# Nanobody substitutions at a helix and loop of a Bro-N domain

This site on a bacterial Bro-N domain-containing protein poses a mixed chemical problem. Where a short loop runs into a helix, hydrophobic side chains lie beside exposed backbone groups and basic residues. A binder has to cover the nonpolar surface without leaving the polar groups short of partners.

Target sequence: MMKRDLIVFEHERFELTGYDVWMTAGEIASLLGVTIMKVRCIINRMRSQLAVNLDLISKYDLLESGYKDELYNLECVIAISYHVHTGLASEFRRWICDRVTRRKERAMIVYL

Starting nanobody: QVQLQESGGGVVGPGGSLRLACAFSGRTKSIVEMAWFRQTPGEERDFVAAIDLRRGYTSYGDFVEGRFTITRDNAKNTVNLQMNFLKPEDTADYYCAAFVEDDDGDPRWYWGQGTQVTVSS

Predicted starting complex, target first:
Amino acid sequence: MMKRDLIVFEHERFELTGYDVWMTAGEIASLLGVTIMKVRCIINRMRSQLAVNLDLISKYDLLESGYKDELYNLECVIAISYHVHTGLASEFRRWICDRVTRRKERAMIVYL
Amino acid sequence: QVQLQESGGGVVGPGGSLRLACAFSGRTKSIVEMAWFRQTPGEERDFVAAIDLRRGYTSYGDFVEGRFTITRDNAKNTVNLQMNFLKPEDTADYYCAAFVEDDDGDPRWYWGQGTQVTVSS
Repeated sequence: MMKRDLIVFEHERFELTGYDVWMTAGEIASLLGVTIMKVRCIINRMRSQLAVNLDLISKYDLLESGYKDELYNLECVIAISYHVHTGLASEFRRWICDRVTRRKERAMIVYL
Repeated sequence: QVQLQESGGGVVGPGGSLRLACAFSGRTKSIVEMAWFRQTPGEERDFVAAIDLRRGYTSYGDFVEGRFTITRDNAKNTVNLQMNFLKPEDTADYYCAAFVEDDDGDPRWYWGQGTQVTVSS
């Protein structure tokens, strides 16, 4: 069973658990305050429009539950967030942008 | 297992309203999310609305544009779709779906049989 990292919203803030972010549609839905079906519809639209190459930014792997599911990397999570119109999605996008642009505080590049 | 029964479809004029209901029964504590889809002949099903039963988040397809509202009634084990300002383009078969996740089984969607909505002038 492979360990993976997540982005979570806890204690009124976003947190990374590590460097290797891979999230399920359900985990992305929780992060962005939206339904699982909305996330899946966004992913299907992105795939059909060839807006991103999902084959390069998603994988199918074993979860802790013992069931395999599709996982989406940080780039994909960010892309999905731009199609979601919730308060959490807006704050998530702002949080990402802040982390990328904080030069004075030993800036860190968040995407991968 | 989970059983779904849709009701409330019918014929209405443009600008009218309808309220669809989906009664769910069986292993209902395993249901994570309920949704409505619609389908016109020869087309794939379109996402209409969904509600997360654990946290209450709702989502809608882009074409809804604020006209529909999904709600749940815990006392009756139903999920309702209030449809306002109906247009001829809303004419379709409407399907209720349930996403089930439990400790022992694979996650899956269960589907109802559908209810017809016709909007005609």

Numbering is sequential along each chain and follows no antibody scheme. All structures and outcomes here are computed, with binding judged from predicted interfaces rather than measured. Each design is made from, and compared with, the working design, meaning the best one so far. Substitutions always refer to the binder.

## CDR1 and CDR2 at the loop and the start of the helix

The first design carries E33I. In CDR1, E33 packs against target T35 and I36 and hydrogen bonds to the backbone of target I36 and M37. The substitution is predicted to be strongly deleterious, and the variant has no reliable pose. Backbone NH groups at the start of a helix lack partners within it, so the glutamate probably caps them, which isoleucine cannot do.

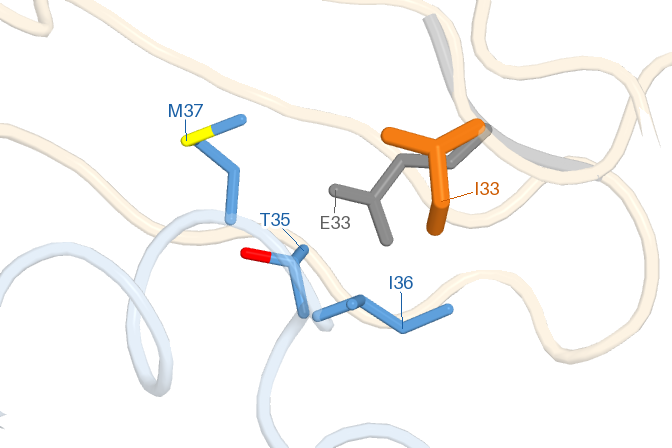
E33I, laid onto the earlier pose, beside target T35, I36 and M37, with the old side chain gray, the new one orange and target residues blue. Each close-up shows one of several predicted models, with close polar atoms joined by dashes; the text goes by what most predictions agree on, which may be fewer bonds.

R55K alters a CDR2 arginine that lies against target S30 and hydrogen bonds to it. Computed binding is essentially unchanged, and R55 stays. The lysine only grazes S30, which suggests that the hydrogen bond contributes little.

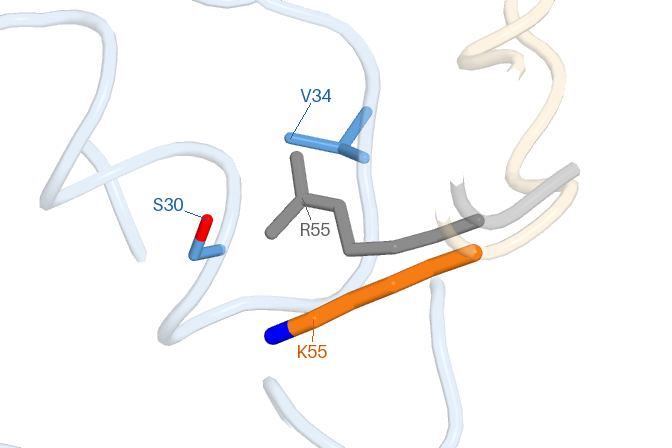
R55K with target S30 and V34.

V32W enlarges a CDR1 residue in marginal contact with target I36. This design scores below the working design and is dropped. Its placement is too uncertain to assign contacts, though a bulky indole might disturb the loop that presents the neighboring binder residue E33.

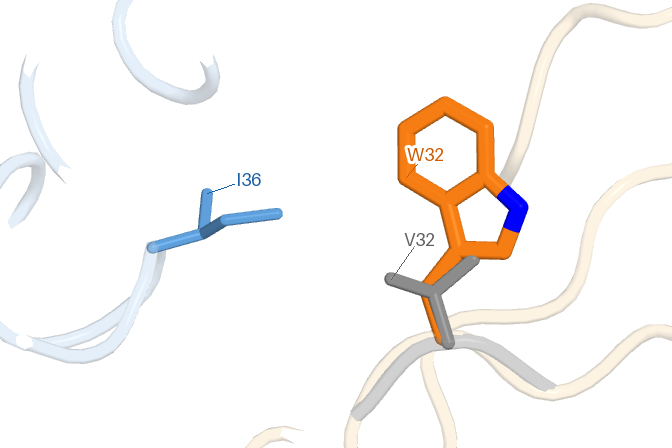
V32W, laid onto the earlier pose, near target I36.

Y57I replaces a CDR2 tyrosine resting on target G33 and V34. The predicted effect is positive, and this becomes the working design. Isoleucine covers the same two residues, while binder R55 leaves target S30 and hydrogen bonds to the backbone of target V34. A compact aliphatic group may fit this loop better than a ring, although the shift of R55 could also contribute.

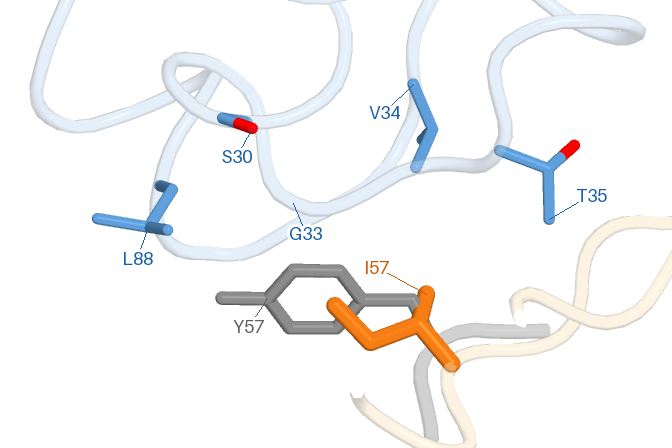
Y57I with target S30, G33, V34, T35 and L88.

## CDR3 and the flanks of the site

P107E places an acid at a CDR3 position with no persistent target contact. The substitution is predicted to be neutral and is not kept. E107 forms a salt bridge with target R40, and binder A50 gains contact with target M37. The new carboxylate also lies near target D69, so repulsion may offset the attraction.

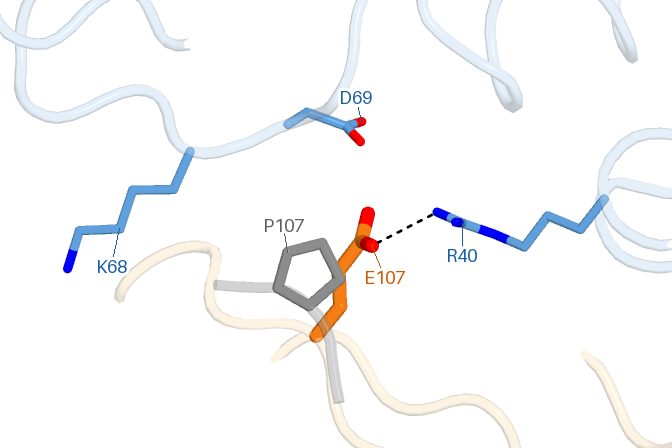
P107E among target R40, K68 and D69.

R55K is tested again, now that the arginine bonds to the backbone of target V34. The design scores about level with the working design, which is retained. Lysine again just brushes target S30, so the backbone bond also appears dispensable.

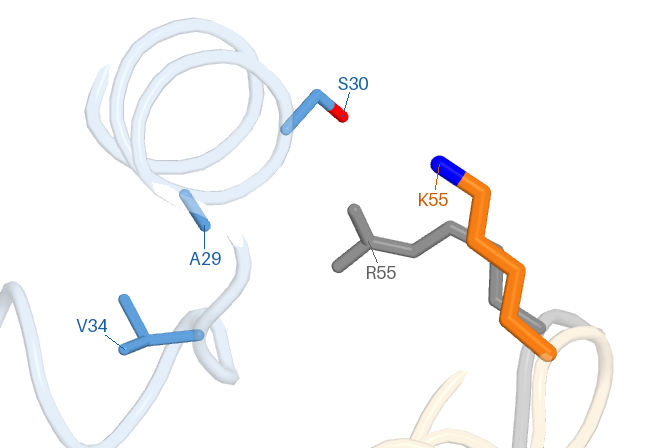
R55K with target A29, S30 and V34.

The next design combines E33Q+F99V+D102E. E33 bonds to the start of the target helix, while in CDR3, F99 packs against target I36 and the backbone of D102 hydrogen bonds to target Y67. Computed binding goes down sharply, and all three substitutions are discarded. No dependable pose emerges. Weaker capping by an uncharged glutamine would agree with the E33I result, but the loss cannot be assigned to any one change.

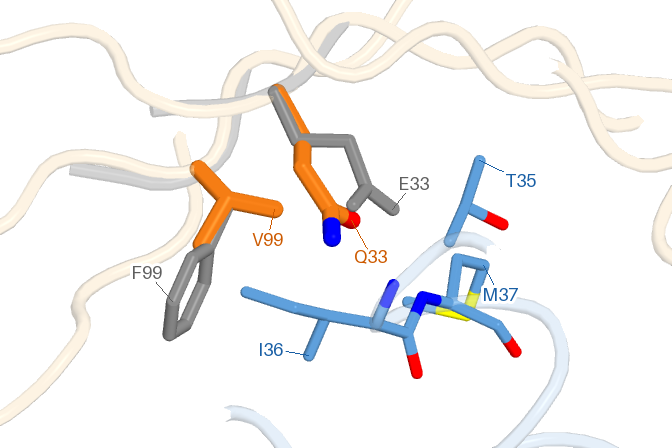
E33Q and F99V, laid onto the earlier pose, with target T35, I36 and M37.

F99L+E101R+P107E changes three CDR3 residues, of which only F99, on target I36, has a stable contact. The combination scores above the working design and replaces it. L99 keeps the packing on I36, R101 lightly touches target I36 and Y67, and E107 again pairs with target R40 close to target D69. Binder A50 also picks up target M37. Since P107E alone is neutral, the gain probably involves one or both of the other substitutions, perhaps in concert with it.

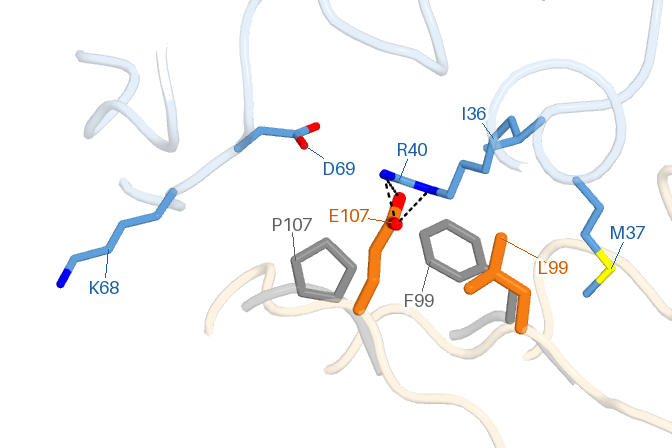
P107E and F99L with target I36, M37, R40, K68 and D69.

## The CDR1 periphery and the CDR2 face

K29R exchanges one basic residue for another at a CDR1 position that makes no lasting contact. The predicted effect is negligible, and K29 is retained. Arginine does not engage the target either, as expected for a position outside the interface.

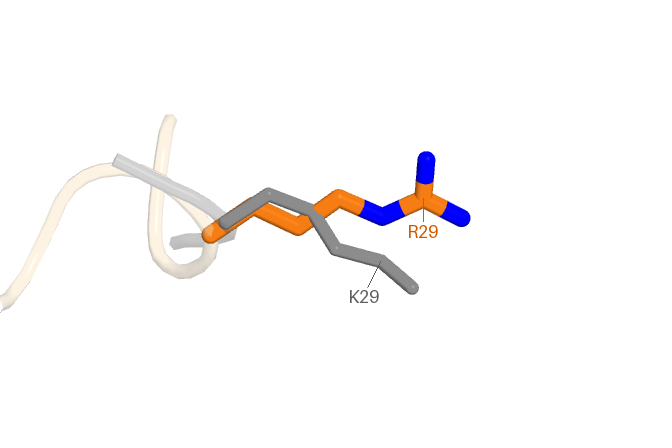
K29R, with no target residue close enough to be drawn.

I57S puts a small polar side chain where isoleucine covers target G33 and V34. Computed binding goes down, so I57 stays. Serine makes only glancing contact with target G33, V34 and T35. Taken with the tyrosine result, this suggests that the loop favors a medium-sized hydrophobic partner, large enough to cover it yet compact.

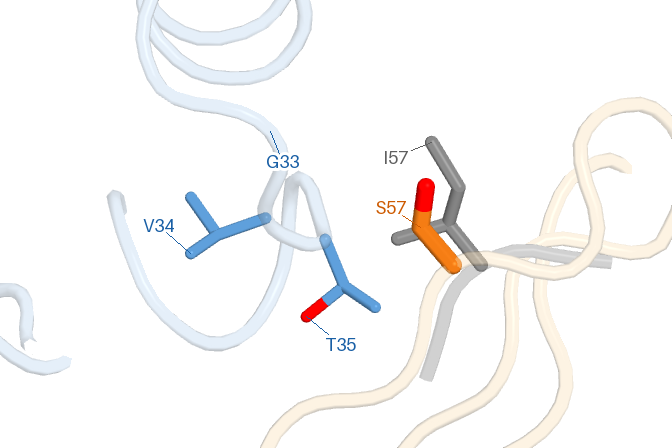
I57S over target G33, V34 and T35.

R55L removes both the charge and the group that bonds to the backbone of target V34. It is predicted to be neutral and is not adopted. Leucine holds no consistent contact with the target. With arginine, lysine and leucine all comparable, position 55 seems to supply little of the predicted binding.

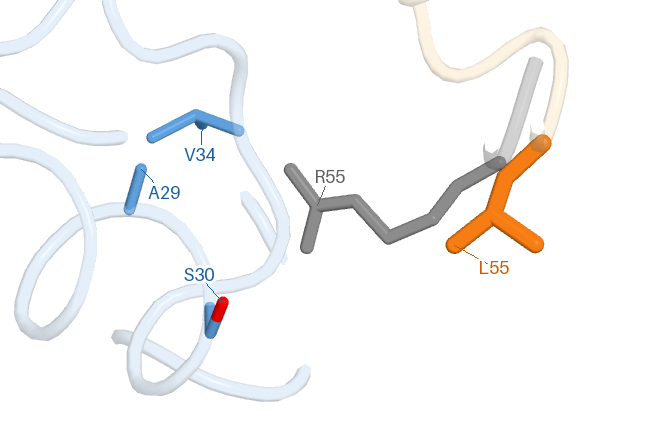
R55L with target A29, S30 and V34.

A50S adds a hydroxyl to a CDR2 alanine packed against target T35 and M37. Computed binding holds steady, and the working design keeps alanine. Serine preserves both contacts and adds a hydrogen bond to T35, while binder D62 loses its salt bridge with target R45. These changes may cancel, or the new bond may merely repay the cost of stripping water from the hydroxyl.

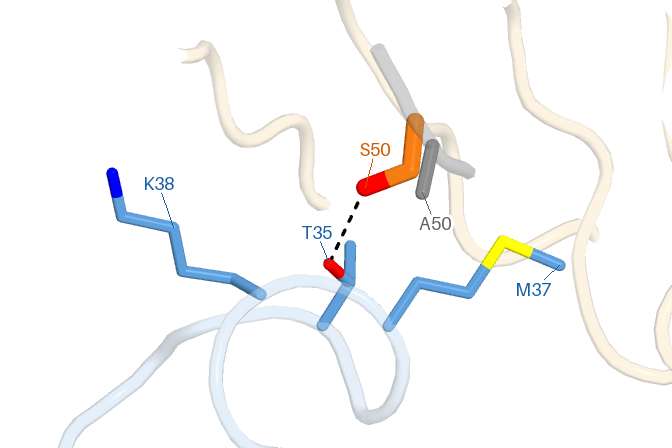
A50S beside target T35, M37 and K38.

## Around target M37 and T35

W109L shrinks a CDR3 tryptophan that lies against target M37. The substitution is predicted to be beneficial and enters the working design. Leucine packs on the same methionine, so the contacts alone do not explain the gain. One possibility is that it fits more easily in a space shared with binder F37, F47 and A50, which also touch M37.

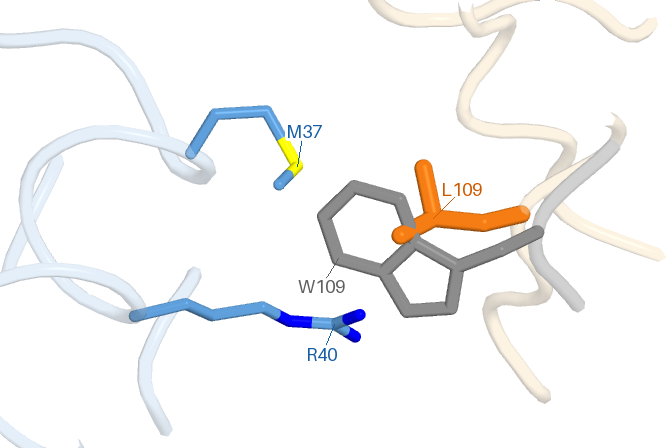
W109L with target M37 and R40.

S59A+E107D+L109G trims three side chains. In CDR2, S59 hydrogen bonds to both the side chain and backbone of target T35 and packs against T35 and target K38. E107 pairs with target R40, and L109 covers target M37. The design scores below the working design and is set aside. A59 retains the packing but neither hydrogen bond, D107 keeps the salt bridge, and G109 loses contact, although binder A35 now touches M37. The missing hydrogen bonds and the missing leucine are both plausible causes, and this design does not separate them.

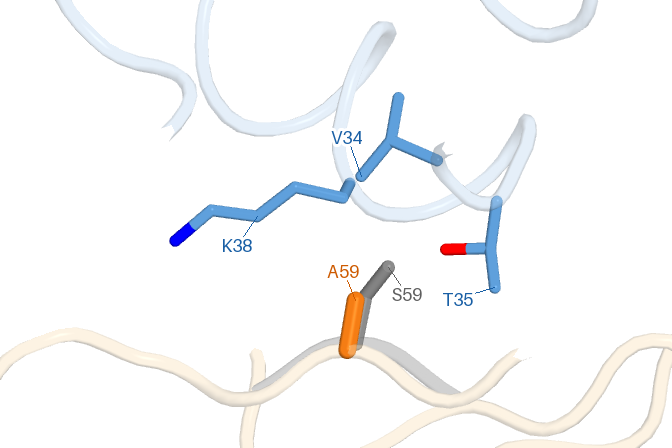
S59A with target V34, T35 and K38.

E33I is repeated on the current working design, where the glutamate still touches target T35 and I36 and bonds to the backbone of target I36 and M37. The predicted effect is strongly negative, and E33 stays. Once more the variant cannot be placed with confidence, suggesting that the gains elsewhere do not make up for an uncapped helix.

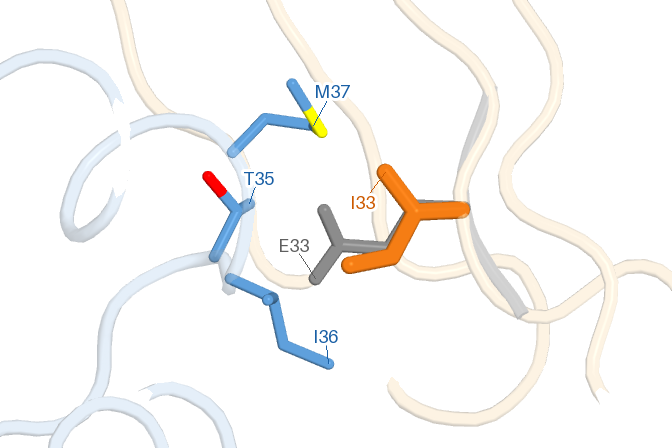
E33I, laid onto the earlier pose, against target T35, I36 and M37.

T58I replaces a CDR2 threonine at the edge of contact with target T35. The design scores about the same as the working design and is not carried forward. Isoleucine is equally peripheral, so its extra hydrophobic surface probably has little to pack against.

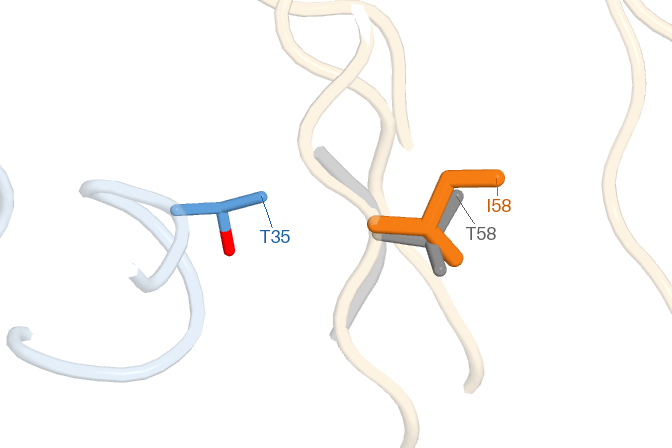
T58I near target T35.

## The assembled interface

The best design overall carries Y57I+F99L+E101R+P107E+W109L. It scores far above the starting nanobody, and its interface is predicted with moderate confidence.

Final sequence: QVQLQESGGGVVGPGGSLRLACAFSGRTKSIVEMAWFRQTPGEERDFVAAIDLRRGITSYGDFVEGRFTITRDNAKNTVNLQMNFLKPEDTADYYCAALVRDDDGDERLYWGQGTQVTVSS

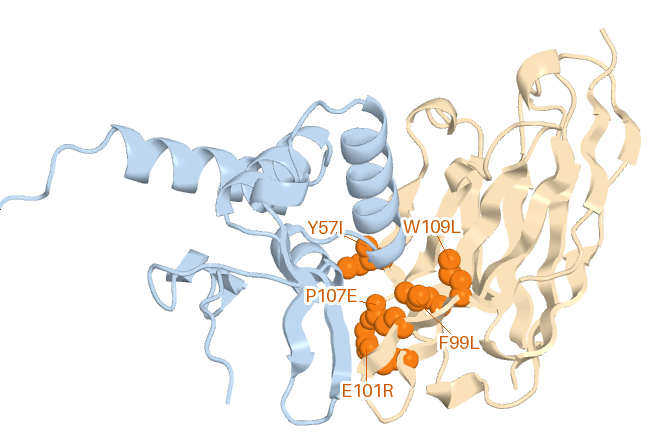
The final complex, with the target pale blue, the binder pale orange and side chains that differ from the start as orange spheres.

The predictions favor a glutamate at binder position 33, facing the backbone of target I36 and M37. Every design that replaces it falls sharply in computed binding, although only isoleucine is tested alone. Around this anchor they favor medium-sized aliphatic side chains: I57 on target G33 and V34, and L109 on target M37. L99 on target I36 fits the pattern, but its benefit is not isolated. Binder F37, F47 and A50 complete the modelled packing around M37.

The polar contacts carry less certain weight. Binder S59 bonds to target T35, the backbone of binder Y60 bonds to target K38, and binder D62 pairs with target K38 and R45. In CDR3, D106 rests on target Y67, and E107 pairs with target R40, a bridge that brings no predicted gain by itself. Binder positions 29, 50, 55 and 58 tolerate the substitutions tried. The predictions argue against a hydrophobic residue in place of E33, tryptophan at 32, serine at 57, and trimming 59, 107 and 109 together. At 57 and 109, they prefer compact hydrophobic side chains to the original aromatic rings.